Designing a nanobody against the toxin RelE1

An aspartate sits in the middle of this site on RelE1, a toxin from Pseudomonadota, carrying a negative charge among the isoleucine and leucines of a helix. Beside that helix lies the target's N-terminal strand.

Target sequence: MHRVLFTERARADLDRLHAFLDAKSPRAAKRAVQRIIEGIDLLALFPRSGVIVKGDLRNAFIRFGHSRYVVRYKIDADTVLITRIWHGKEARK

Starting nanobody: QVQLQESGGGLVQAGGSLRLSCTVSGRTENAILSGWFRQAAGKGREFVAAMNIGSGSTYHTDSVKGRFTISKDSAKNTMYLQMNSLKPEDTAVYYCAHNLLIRSGGIMLRDWNWGQGTQVTVSS

Folding the sequences together gives this model.
């Protein structure tokens, strides 16, 4: 069983994604962040559910309407460390 | 502060049923998942079932699928675990939990807030 920790970059990523949607629809921004956090909480329950990307890094995919968010993370003992979060149409590696 | 209290544990024969209750007091504004975990003697705490508080979507570990059902009564701030077809290997202390957001300085953390636990014992 795992706790979740966000890096400073991951926290900033989440704030950026929220701010982008909030400018268009505060309700959509709130719902998107809630869906992303639910997906992240599920990683604490099922930490190996993401796709292995490189070394110990994994990607999890979170759907929200017609959009897909990607959460990059790794497992460090009893911690799921969230390193990056982005929208599926952004170029991110 | 969020406080969780489990009830409904006890001794039951294999094949029997129990319903666990979890009462929540305090603010749960940042809670998205709530659920049940269990800890058998000499073992680590393991996931049993969870629910998204808003959408009602549920998740179960494979060993309890089809036997256990998680539900809630929002009017009573109560979450339930209906346990059917119980087996001796279901014997454990059962805990309810919320996964909460913790912000402290520049650190952002999600961690489980636990109840006190209730013993479930399934005899063969």
């Amino acid at each position: 069983m795992h706790r979740v920790l966000f890096t400073e970059r991951a926290r900033a990523d989440l704030d950026r994604l929220h701010a982008f949607l909030d400018a268009k629809s505060p309700r959509a921004a709130k719902r998107a962040v809630q869906r992303i956090i639910e997906g992240i909480d599920l990683l604490a329950l099922f930490p190996r559910s993401g796709v292995i990307v490189k070394g110990d890094l994994r990607n999890a995919f979170i759907r929200f309407g017609h959009s897909r968010y990607v959460v990059r993370y790794k497992i460090d003992a009893d911690t799921v460390l969230i390193t990056r979060i982005w929208h599926g149409k952004e170029a991110r590696k | 502060q969020v406080q969780l209290q489990e009830s409904g544990g006890g001794l039951v024969q294999a094949g029997g049923s129990l319903r666990l209750s979890c009462t929540v007091s305090g603010r749960t504004e940042n809670a998205i998942l709530s659920g049940w975990f269990r800890q058998a003697a000499g073992k680590g705490r393991e996931f049993v079932a969870a629910m998204n508080i808003g959408s009602g979507s549920t998740y179960h570990t494979d060993s309890v699928k089809g036997r256990f059902t998680i539900s809630k009564d929002s009017a009573k701030n109560t979450m339930y675990l209906q346990m059917n077809s119980l087996k001796p290997e279901d014997t454990a202390v059962y805990y309810c939990a919320h996964n909460l957001l913790i912000r402290s300085g520049g650190i952002m953390l999600r961690d489980w807030n636990w109840g006190q636990g209730t013993q479930v014992t399934v005899s063969s």

Numbering is sequential along each chain, with no antibody scheme applied. Every structure and effect on binding here is a prediction model's presumably reasonable guess, and none was measured.

In the starting model, that aspartate, target Asp41, formed a salt bridge with binder Arg110 in CDR3. The backbones of binder Met108 and Arg110 hydrogen bonded to the target strand at Phe6 and Val4. CDR1 and CDR2 lay against the helix, while aromatic framework residues covered target Met1, Leu45 and Phe46. Each variant was built on the best design so far, the baseline, and compared with it.

The N52L variant, altered in CDR2, was predicted to make a far stronger interaction than the start. Binder Asn52 had hydrogen bonded to target Glu38, whereas leucine rested against both Glu38 and Leu42. Binder Tyr59 also lost its hydrogen bond to Glu38 but reached target Phe46, and binder Leu33 reached target Leu45. Nonpolar coverage was apparently worth more here than those polar bonds. N52L entered the baseline.

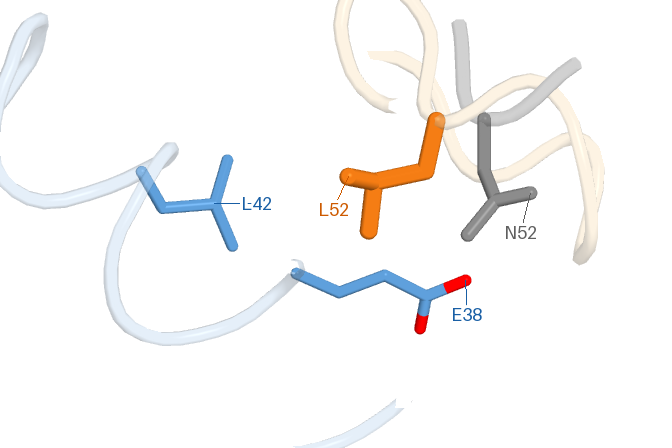
N52L beside target Glu38 and Leu42, with the old side chain gray, the new one orange and target residues blue. Only one of the repeated predictions is pictured each time, with dashes for its possible hydrogen bonds; the text follows the consensus of the predictions, so the two can differ.

The sequence containing I32V in CDR1 and S55D in CDR2 bound with about the same tightness in the model. Valine kept the contacts with target Ile37 and Glu38 and added Asp41, while aspartate, like serine, only grazed Glu38. A new hydrogen bond from the binder's Gly54 backbone to Glu38 brought no evident net benefit, and neither mutation was kept.

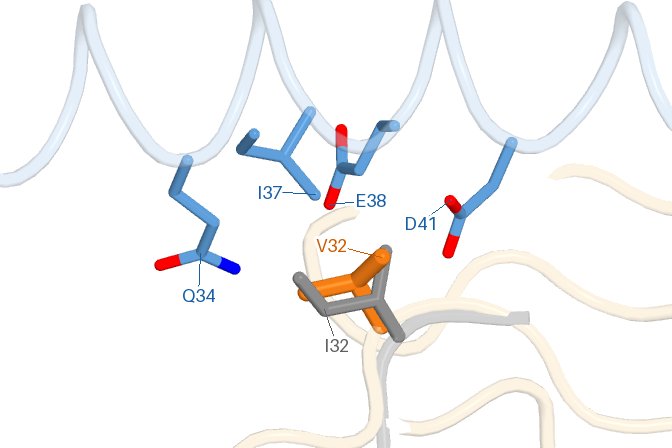
I32V with target Gln34, Ile37, Glu38 and Asp41.

All told, the variant with I32T and the CDR3 mutation L109R was computed to bind more weakly. Threonine exchanged packing against target Ile37 and Glu38 for a hydrogen bond to Asp41. Arginine kept the leucine's contact with target Leu5 but lost Arg3, plausibly an unwelcome neighbor for another positive charge. Either mutation could have been responsible, and the baseline stood.

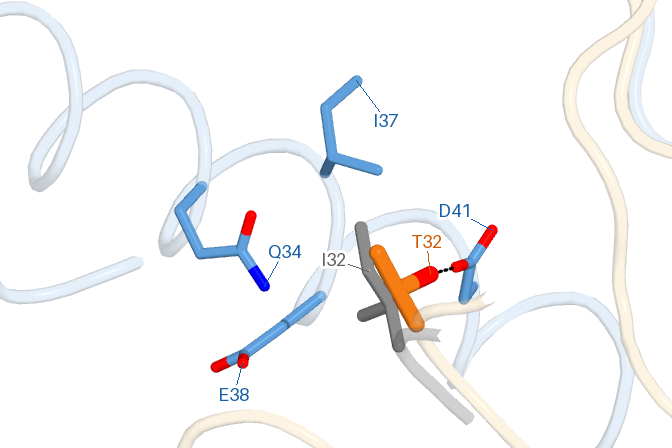
I32T with target Gln34, Ile37, Glu38 and Asp41.

Y59W in CDR2 with D111F in CDR3 was expected to weaken binding greatly. In the baseline, binder Tyr59 lay against target Leu42 and Phe46, and binder Asp111 formed a salt bridge with target Arg3. The variant could not be placed reliably, so crowding by tryptophan and loss of the charge pair were only possible explanations. Both were dropped.

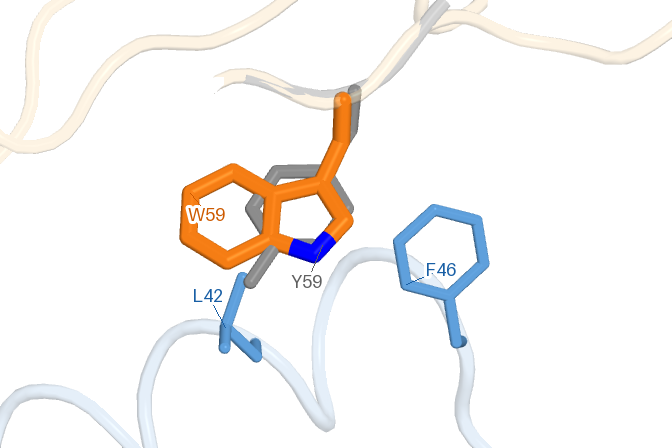
Y59W with target Leu42 and Phe46.

Modeling suggested that, upon L52Y, the binder lost a great deal of affinity. Tyrosine still touched target Glu38 and Leu42 and added a hydrogen bond to the Glu38 backbone. However, binder Ile32 came away from target Ile37 and Glu38, and binder Leu33 from Leu42, while binder Arg103 approached the like-charged target Arg11. The larger ring probably propped CDR1 off the helix. Leucine stayed.

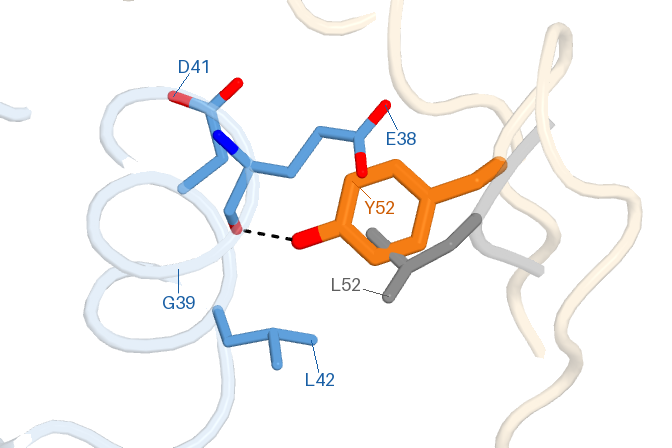
L52Y with target Glu38, Gly39, Asp41 and Leu42.

With G54I and S55R in CDR2, the predicted hold on the target became tighter. The glycine and serine had hardly reached the helix. Isoleucine now met target Gln34, and arginine lay along target Arg35 and Glu38, forming a salt bridge with the latter. The added reach seemed to outweigh repulsion from Arg35, though the two contributions could not be separated. Both joined the baseline.

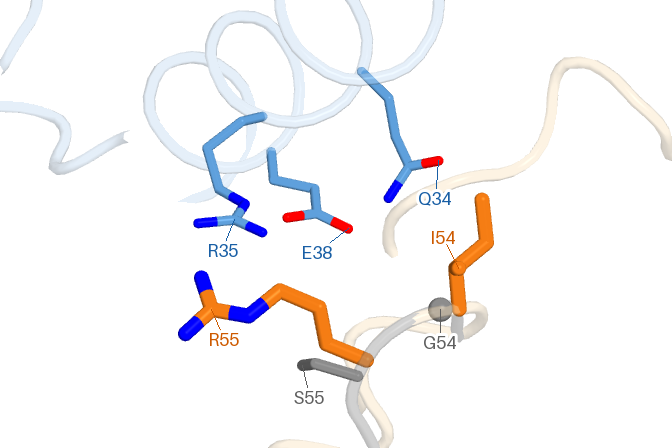
G54I and S55R with target Gln34, Arg35 and Glu38.

The interaction made by the variant with N99L and R110K, both in CDR3, lost much of its predicted strength. Both original residues had touched target Asp41, with binder Arg110 supplying the salt bridge and also lying against target Phe6 and Ile37. No dependable pose emerged. Lysine keeps the charge but lacks arginine's flat guanidinium group, which may have mattered, although this pair did not isolate it. The variant was discarded.

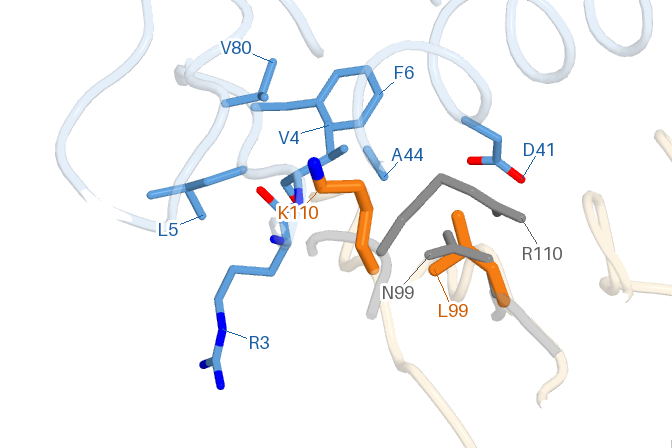
N99L and R110K laid onto the earlier design's pose, with target residues including Val4, Phe6 and Asp41.

The sequence containing L100V bound with essentially unchanged tightness in the model. Neither side chain at this CDR3 position made a lasting contact with the target, which probably explained the indifference. The baseline kept leucine.

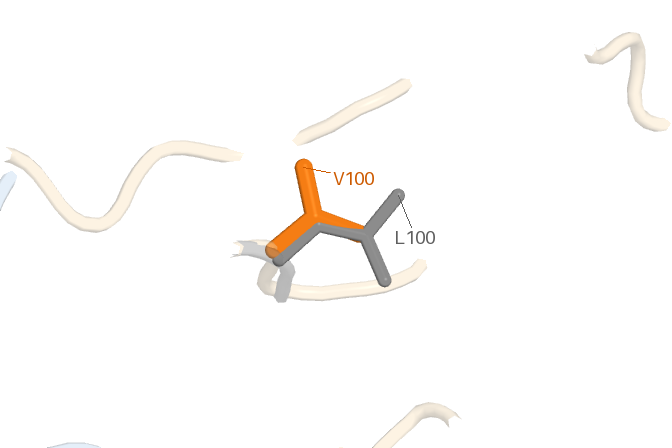
L100V, with no target residue close enough to draw.

The variant with L109P and R110A was predicted to bind far more weakly, and it was set aside. The original pair had contacted the target strand from Arg3 to Phe6, and the variant had no trustworthy pose to compare. Alanine cannot form the salt bridge to target Asp41, and proline could have distorted the backbone where it paired with the strand.

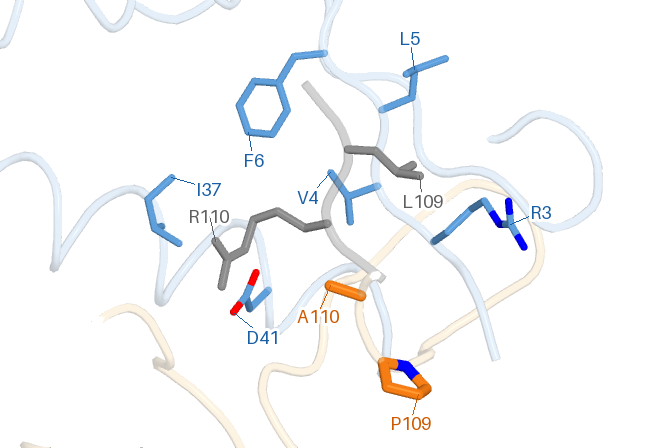
L109P and R110A laid onto the earlier design's pose, with target Arg3 to Phe6, Ile37 and Asp41.

L33Y, in CDR1, was expected to weaken binding severely. Binder Leu33 had nestled against target Asp41, Leu42 and Leu45, and with tyrosine the model found no convincing arrangement. The likely reading was that a large ring with a polar tip did not fit there. Leucine was retained.

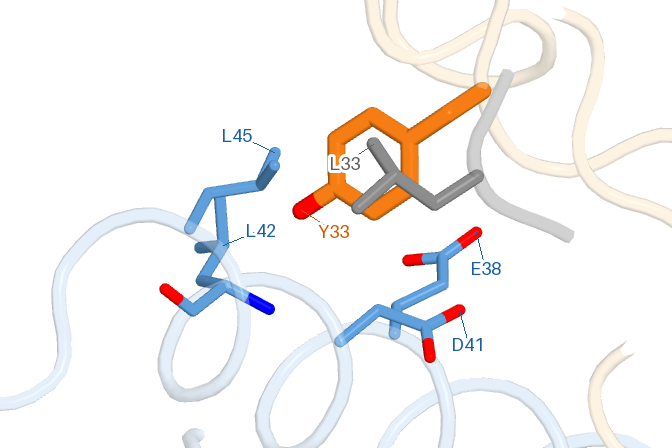
L33Y with target Glu38, Asp41, Leu42 and Leu45.

Modeling suggested that L33I, together with G105L in CDR3, cost the binder affinity. Isoleucine touched the same target residues as leucine, but binder Leu52 lost contact with target Glu38. Binder Gly105 had skimmed target Arg11, and its replacement found no regular partner. Isoleucine's different branching may have disturbed nearby packing, but the contacts did not settle the cause. Neither was kept.

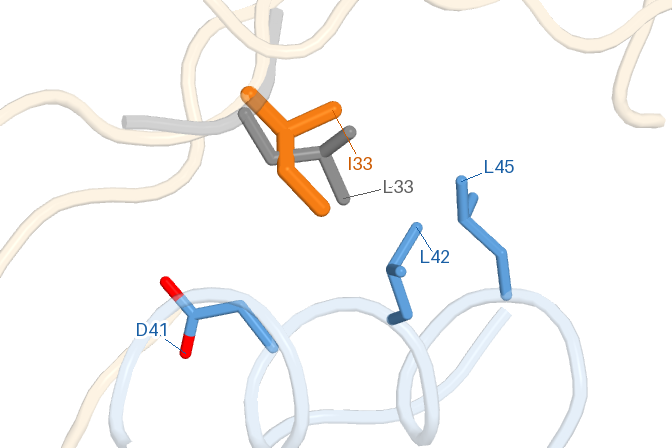
L33I with target Asp41, Leu42 and Leu45.

After R103L in CDR3, the computed hold was neither noticeably tighter nor looser. Neither arginine nor leucine engaged the target consistently, so this charge seemed to matter little. The baseline was unchanged.

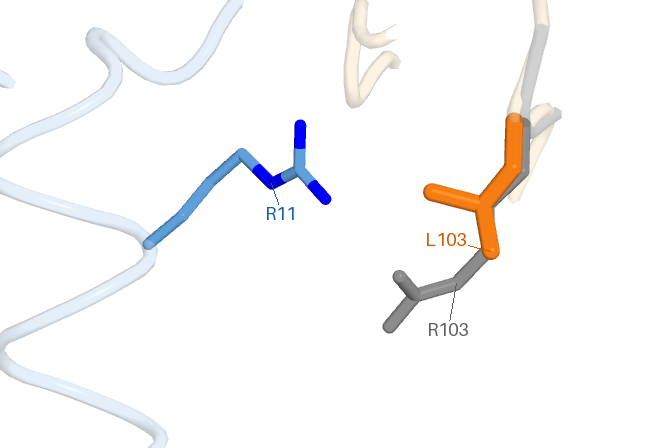
R103L with target Arg11.

The interaction made by the Y59L and L109V variant lost predicted strength against the baseline. Binder Leu59 only brushed target Leu42 and Phe46, which tyrosine had covered, and binder Val109 held target Leu5 but no longer Arg3. Binder Arg55 also lost its packing against target Glu38. Both replacements were plausibly too short, and neither went forward.

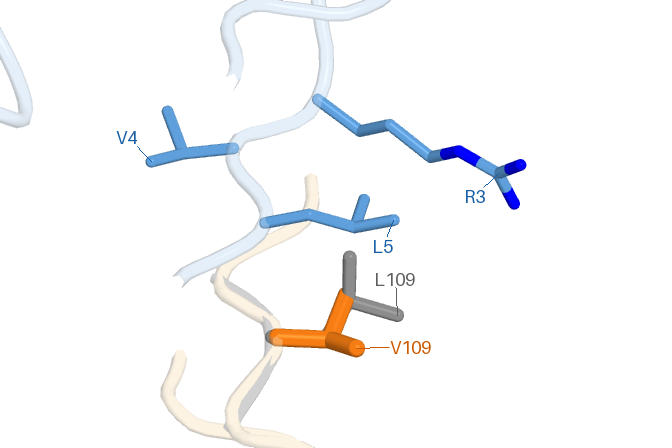
L109V with target Arg3, Val4 and Leu5.

The sequence containing L109Y and W112V, both in CDR3, bound far more loosely in the model. Tyrosine made only glancing contact with the strand where leucine had packed. Binder Trp112 had covered target Met1, Ala44 and Leu45 and hydrogen bonded to the His2 backbone, while valine reached only Met1. Binder Trp114 also lost target Met1, and binder Arg110 lost Phe6. Poorer packing at either mutated position could have accounted for the result, and both were dropped.

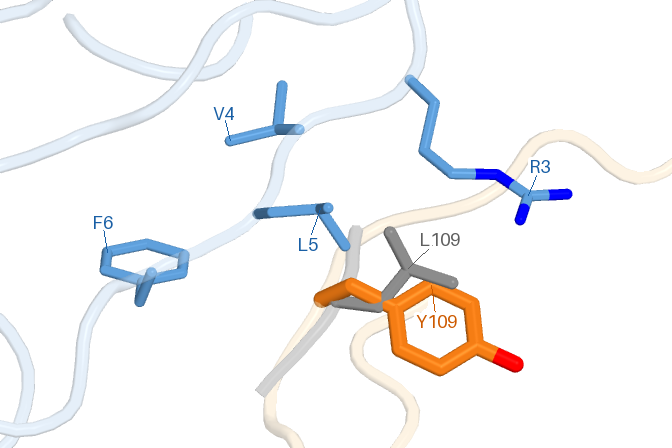
L109Y with target Arg3, Val4, Leu5 and Phe6.

Overall, the R110Y variant was computed to bind much more weakly. Tyrosine touched target Val4, Phe6, Ile37 and Ile40 and hydrogen bonded to Asp41, but the salt bridge was gone. So were the backbone hydrogen bonds to target Val4 and Phe6, along with binder Leu109's contacts on the strand. Extra side-chain packing apparently could not replace the charge pair and strand pairing. Arginine stayed.

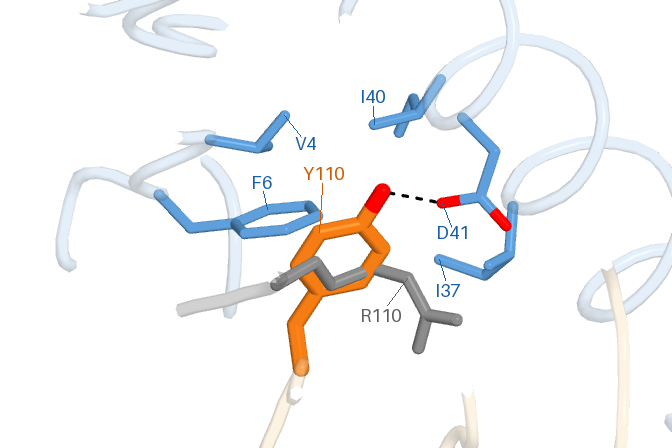
R110Y with target Val4, Phe6, Ile37, Ile40 and Asp41.

L33N was expected to weaken binding drastically, and it was not adopted. No reliable pose was available to inspect. Asparagine is close to leucine in size, so the problem was presumably a polar amide facing target Leu42 and Leu45. Taken with L33Y, this suggested that the position needed both modest size and nonpolar character.

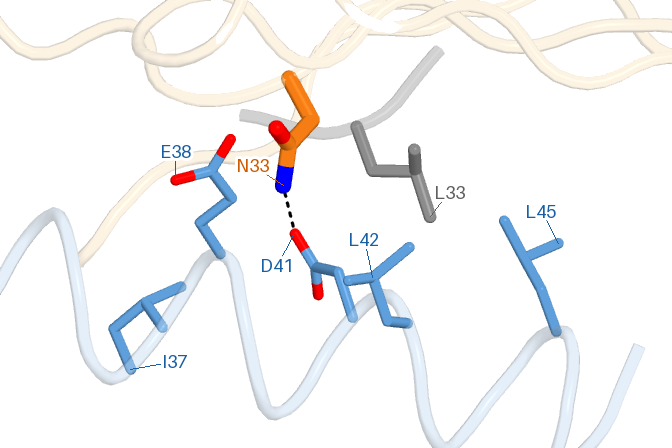
L33N with target Ile37, Glu38, Asp41, Leu42 and Leu45.

Modeling suggested that, upon I32T and N99L, the binder gained affinity. Threonine gave up target Ile37, kept Glu38 and hydrogen bonded to Asp41, while leucine lay against Asp41 as asparagine had. The backbone of binder Ser104 gained a hydrogen bond to target Arg11, and binder Arg55 lost its salt bridge. Each mutation had appeared in a weaker variant, which cast suspicion on their earlier partners, L109R and R110K, although these two might also have helped only in combination. Both entered the baseline.

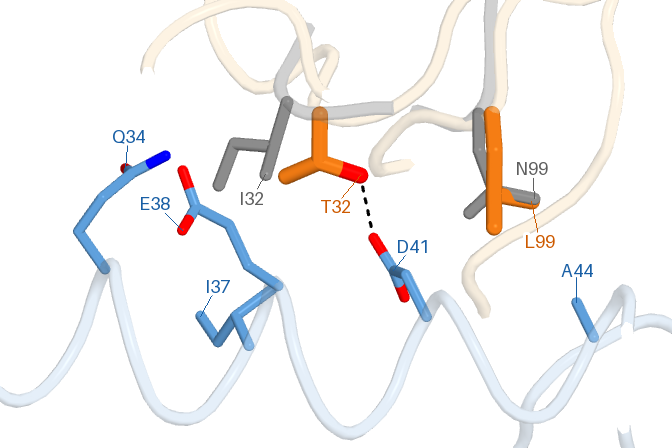
I32T and N99L with target Gln34, Ile37, Glu38, Asp41 and Ala44.

With I107E in CDR3, the predicted hold stayed about the same. Glutamate preserved the contact with target Leu5 and added Thr7, while binder Trp112 lost target Met1. Glutamate's methylene groups may have stood in adequately for isoleucine. The mutation was not kept.

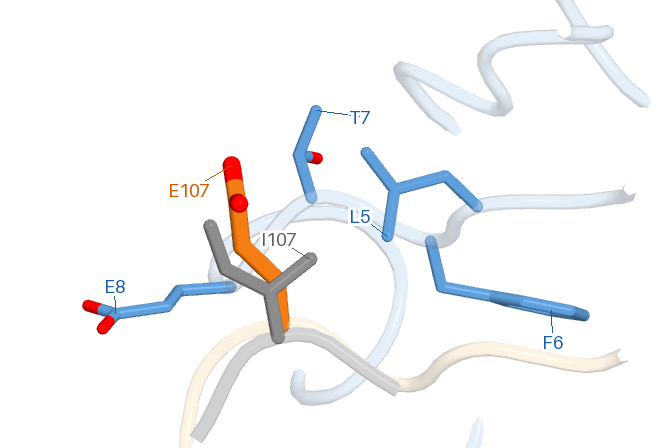
I107E with target Leu5, Phe6, Thr7 and Glu8.

The interaction made by the I54G and M108R variant was predicted to be far weaker than the baseline's. Binder Ile54 had by then only grazed the helix, and glycine made no lasting contact. Binder Met108 had paired with the backbone of target Phe6 and lain against Phe6 and Arg11. Arginine lost those contacts and ended up near target Lys30 in a shifted pose, with binder Leu33 off target Leu42 and Leu45. Repulsion from Arg11 was a plausible trigger, though I54G could not be cleared. Both were dropped.

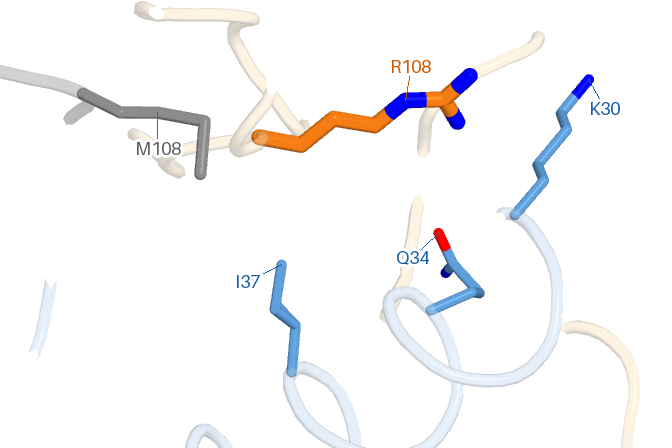
M108R with the old binder laid onto the new pose, showing target Lys30, Gln34 and Ile37.

The best design overall carried I32T, N52L, G54I, S55R and N99L. It was predicted to bind far better than the start, with a confidently modeled interface.

Final nanobody: QVQLQESGGGLVQAGGSLRLSCTVSGRTENATLSGWFRQAAGKGREFVAAMLIIRGSTYHTDSVKGRFTISKDSAKNTMYLQMNSLKPEDTAVYYCAHLLLIRSGGIMLRDWNWGQGTQVTVSS

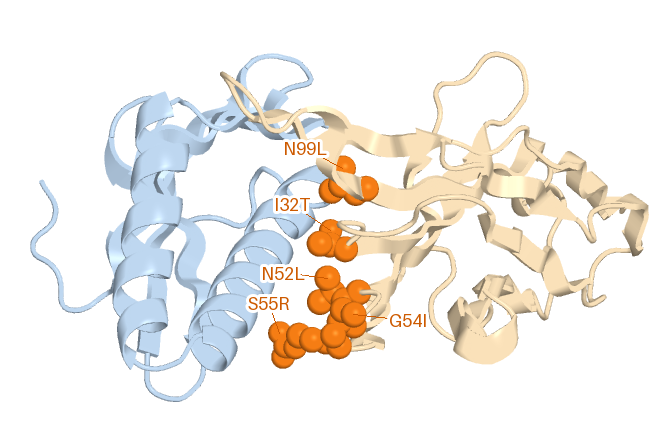
The final complex, with the target pale blue, the binder pale orange and side chains that differ from the start as orange spheres.

Along the target's strand, the predictions favored a CDR3 that paired backbone to backbone through binder Met108 and Arg110, with that arginine also bridging to target Asp41. Binder Leu109 covered target Arg3 and Leu5, binder Asp111 countered the charge of Arg3, and binder Trp112 joined framework Phe37, Phe47 and Trp114 over the patch around target Met1 and Leu45. Every variant that altered binder positions 108 to 112 was predicted to be weaker, though only R110Y was tested alone.

Along the helix, the predictions favored medium-sized nonpolar side chains at binder positions 33 and 52, leucine in both cases, with tyrosine retained at 59. They also favored two pairs on the binder: Ile54 with Arg55, extending CDR2 toward the helix, and the hydrogen-bonding Thr32 with the nonpolar Leu99, beside target Asp41. Binder positions 100, 103 and 107 tolerated the substitutions tried without benefit.

The models argued against tyrosine or asparagine at binder positions 33 and 52, against replacing Arg110, and more tentatively against adding positive charge near target Arg3 and Arg11. A new hydrogen bond or broader packing at one residue did not improve predicted binding when it came with the loss of strand pairing or of CDR1's fit against the helix.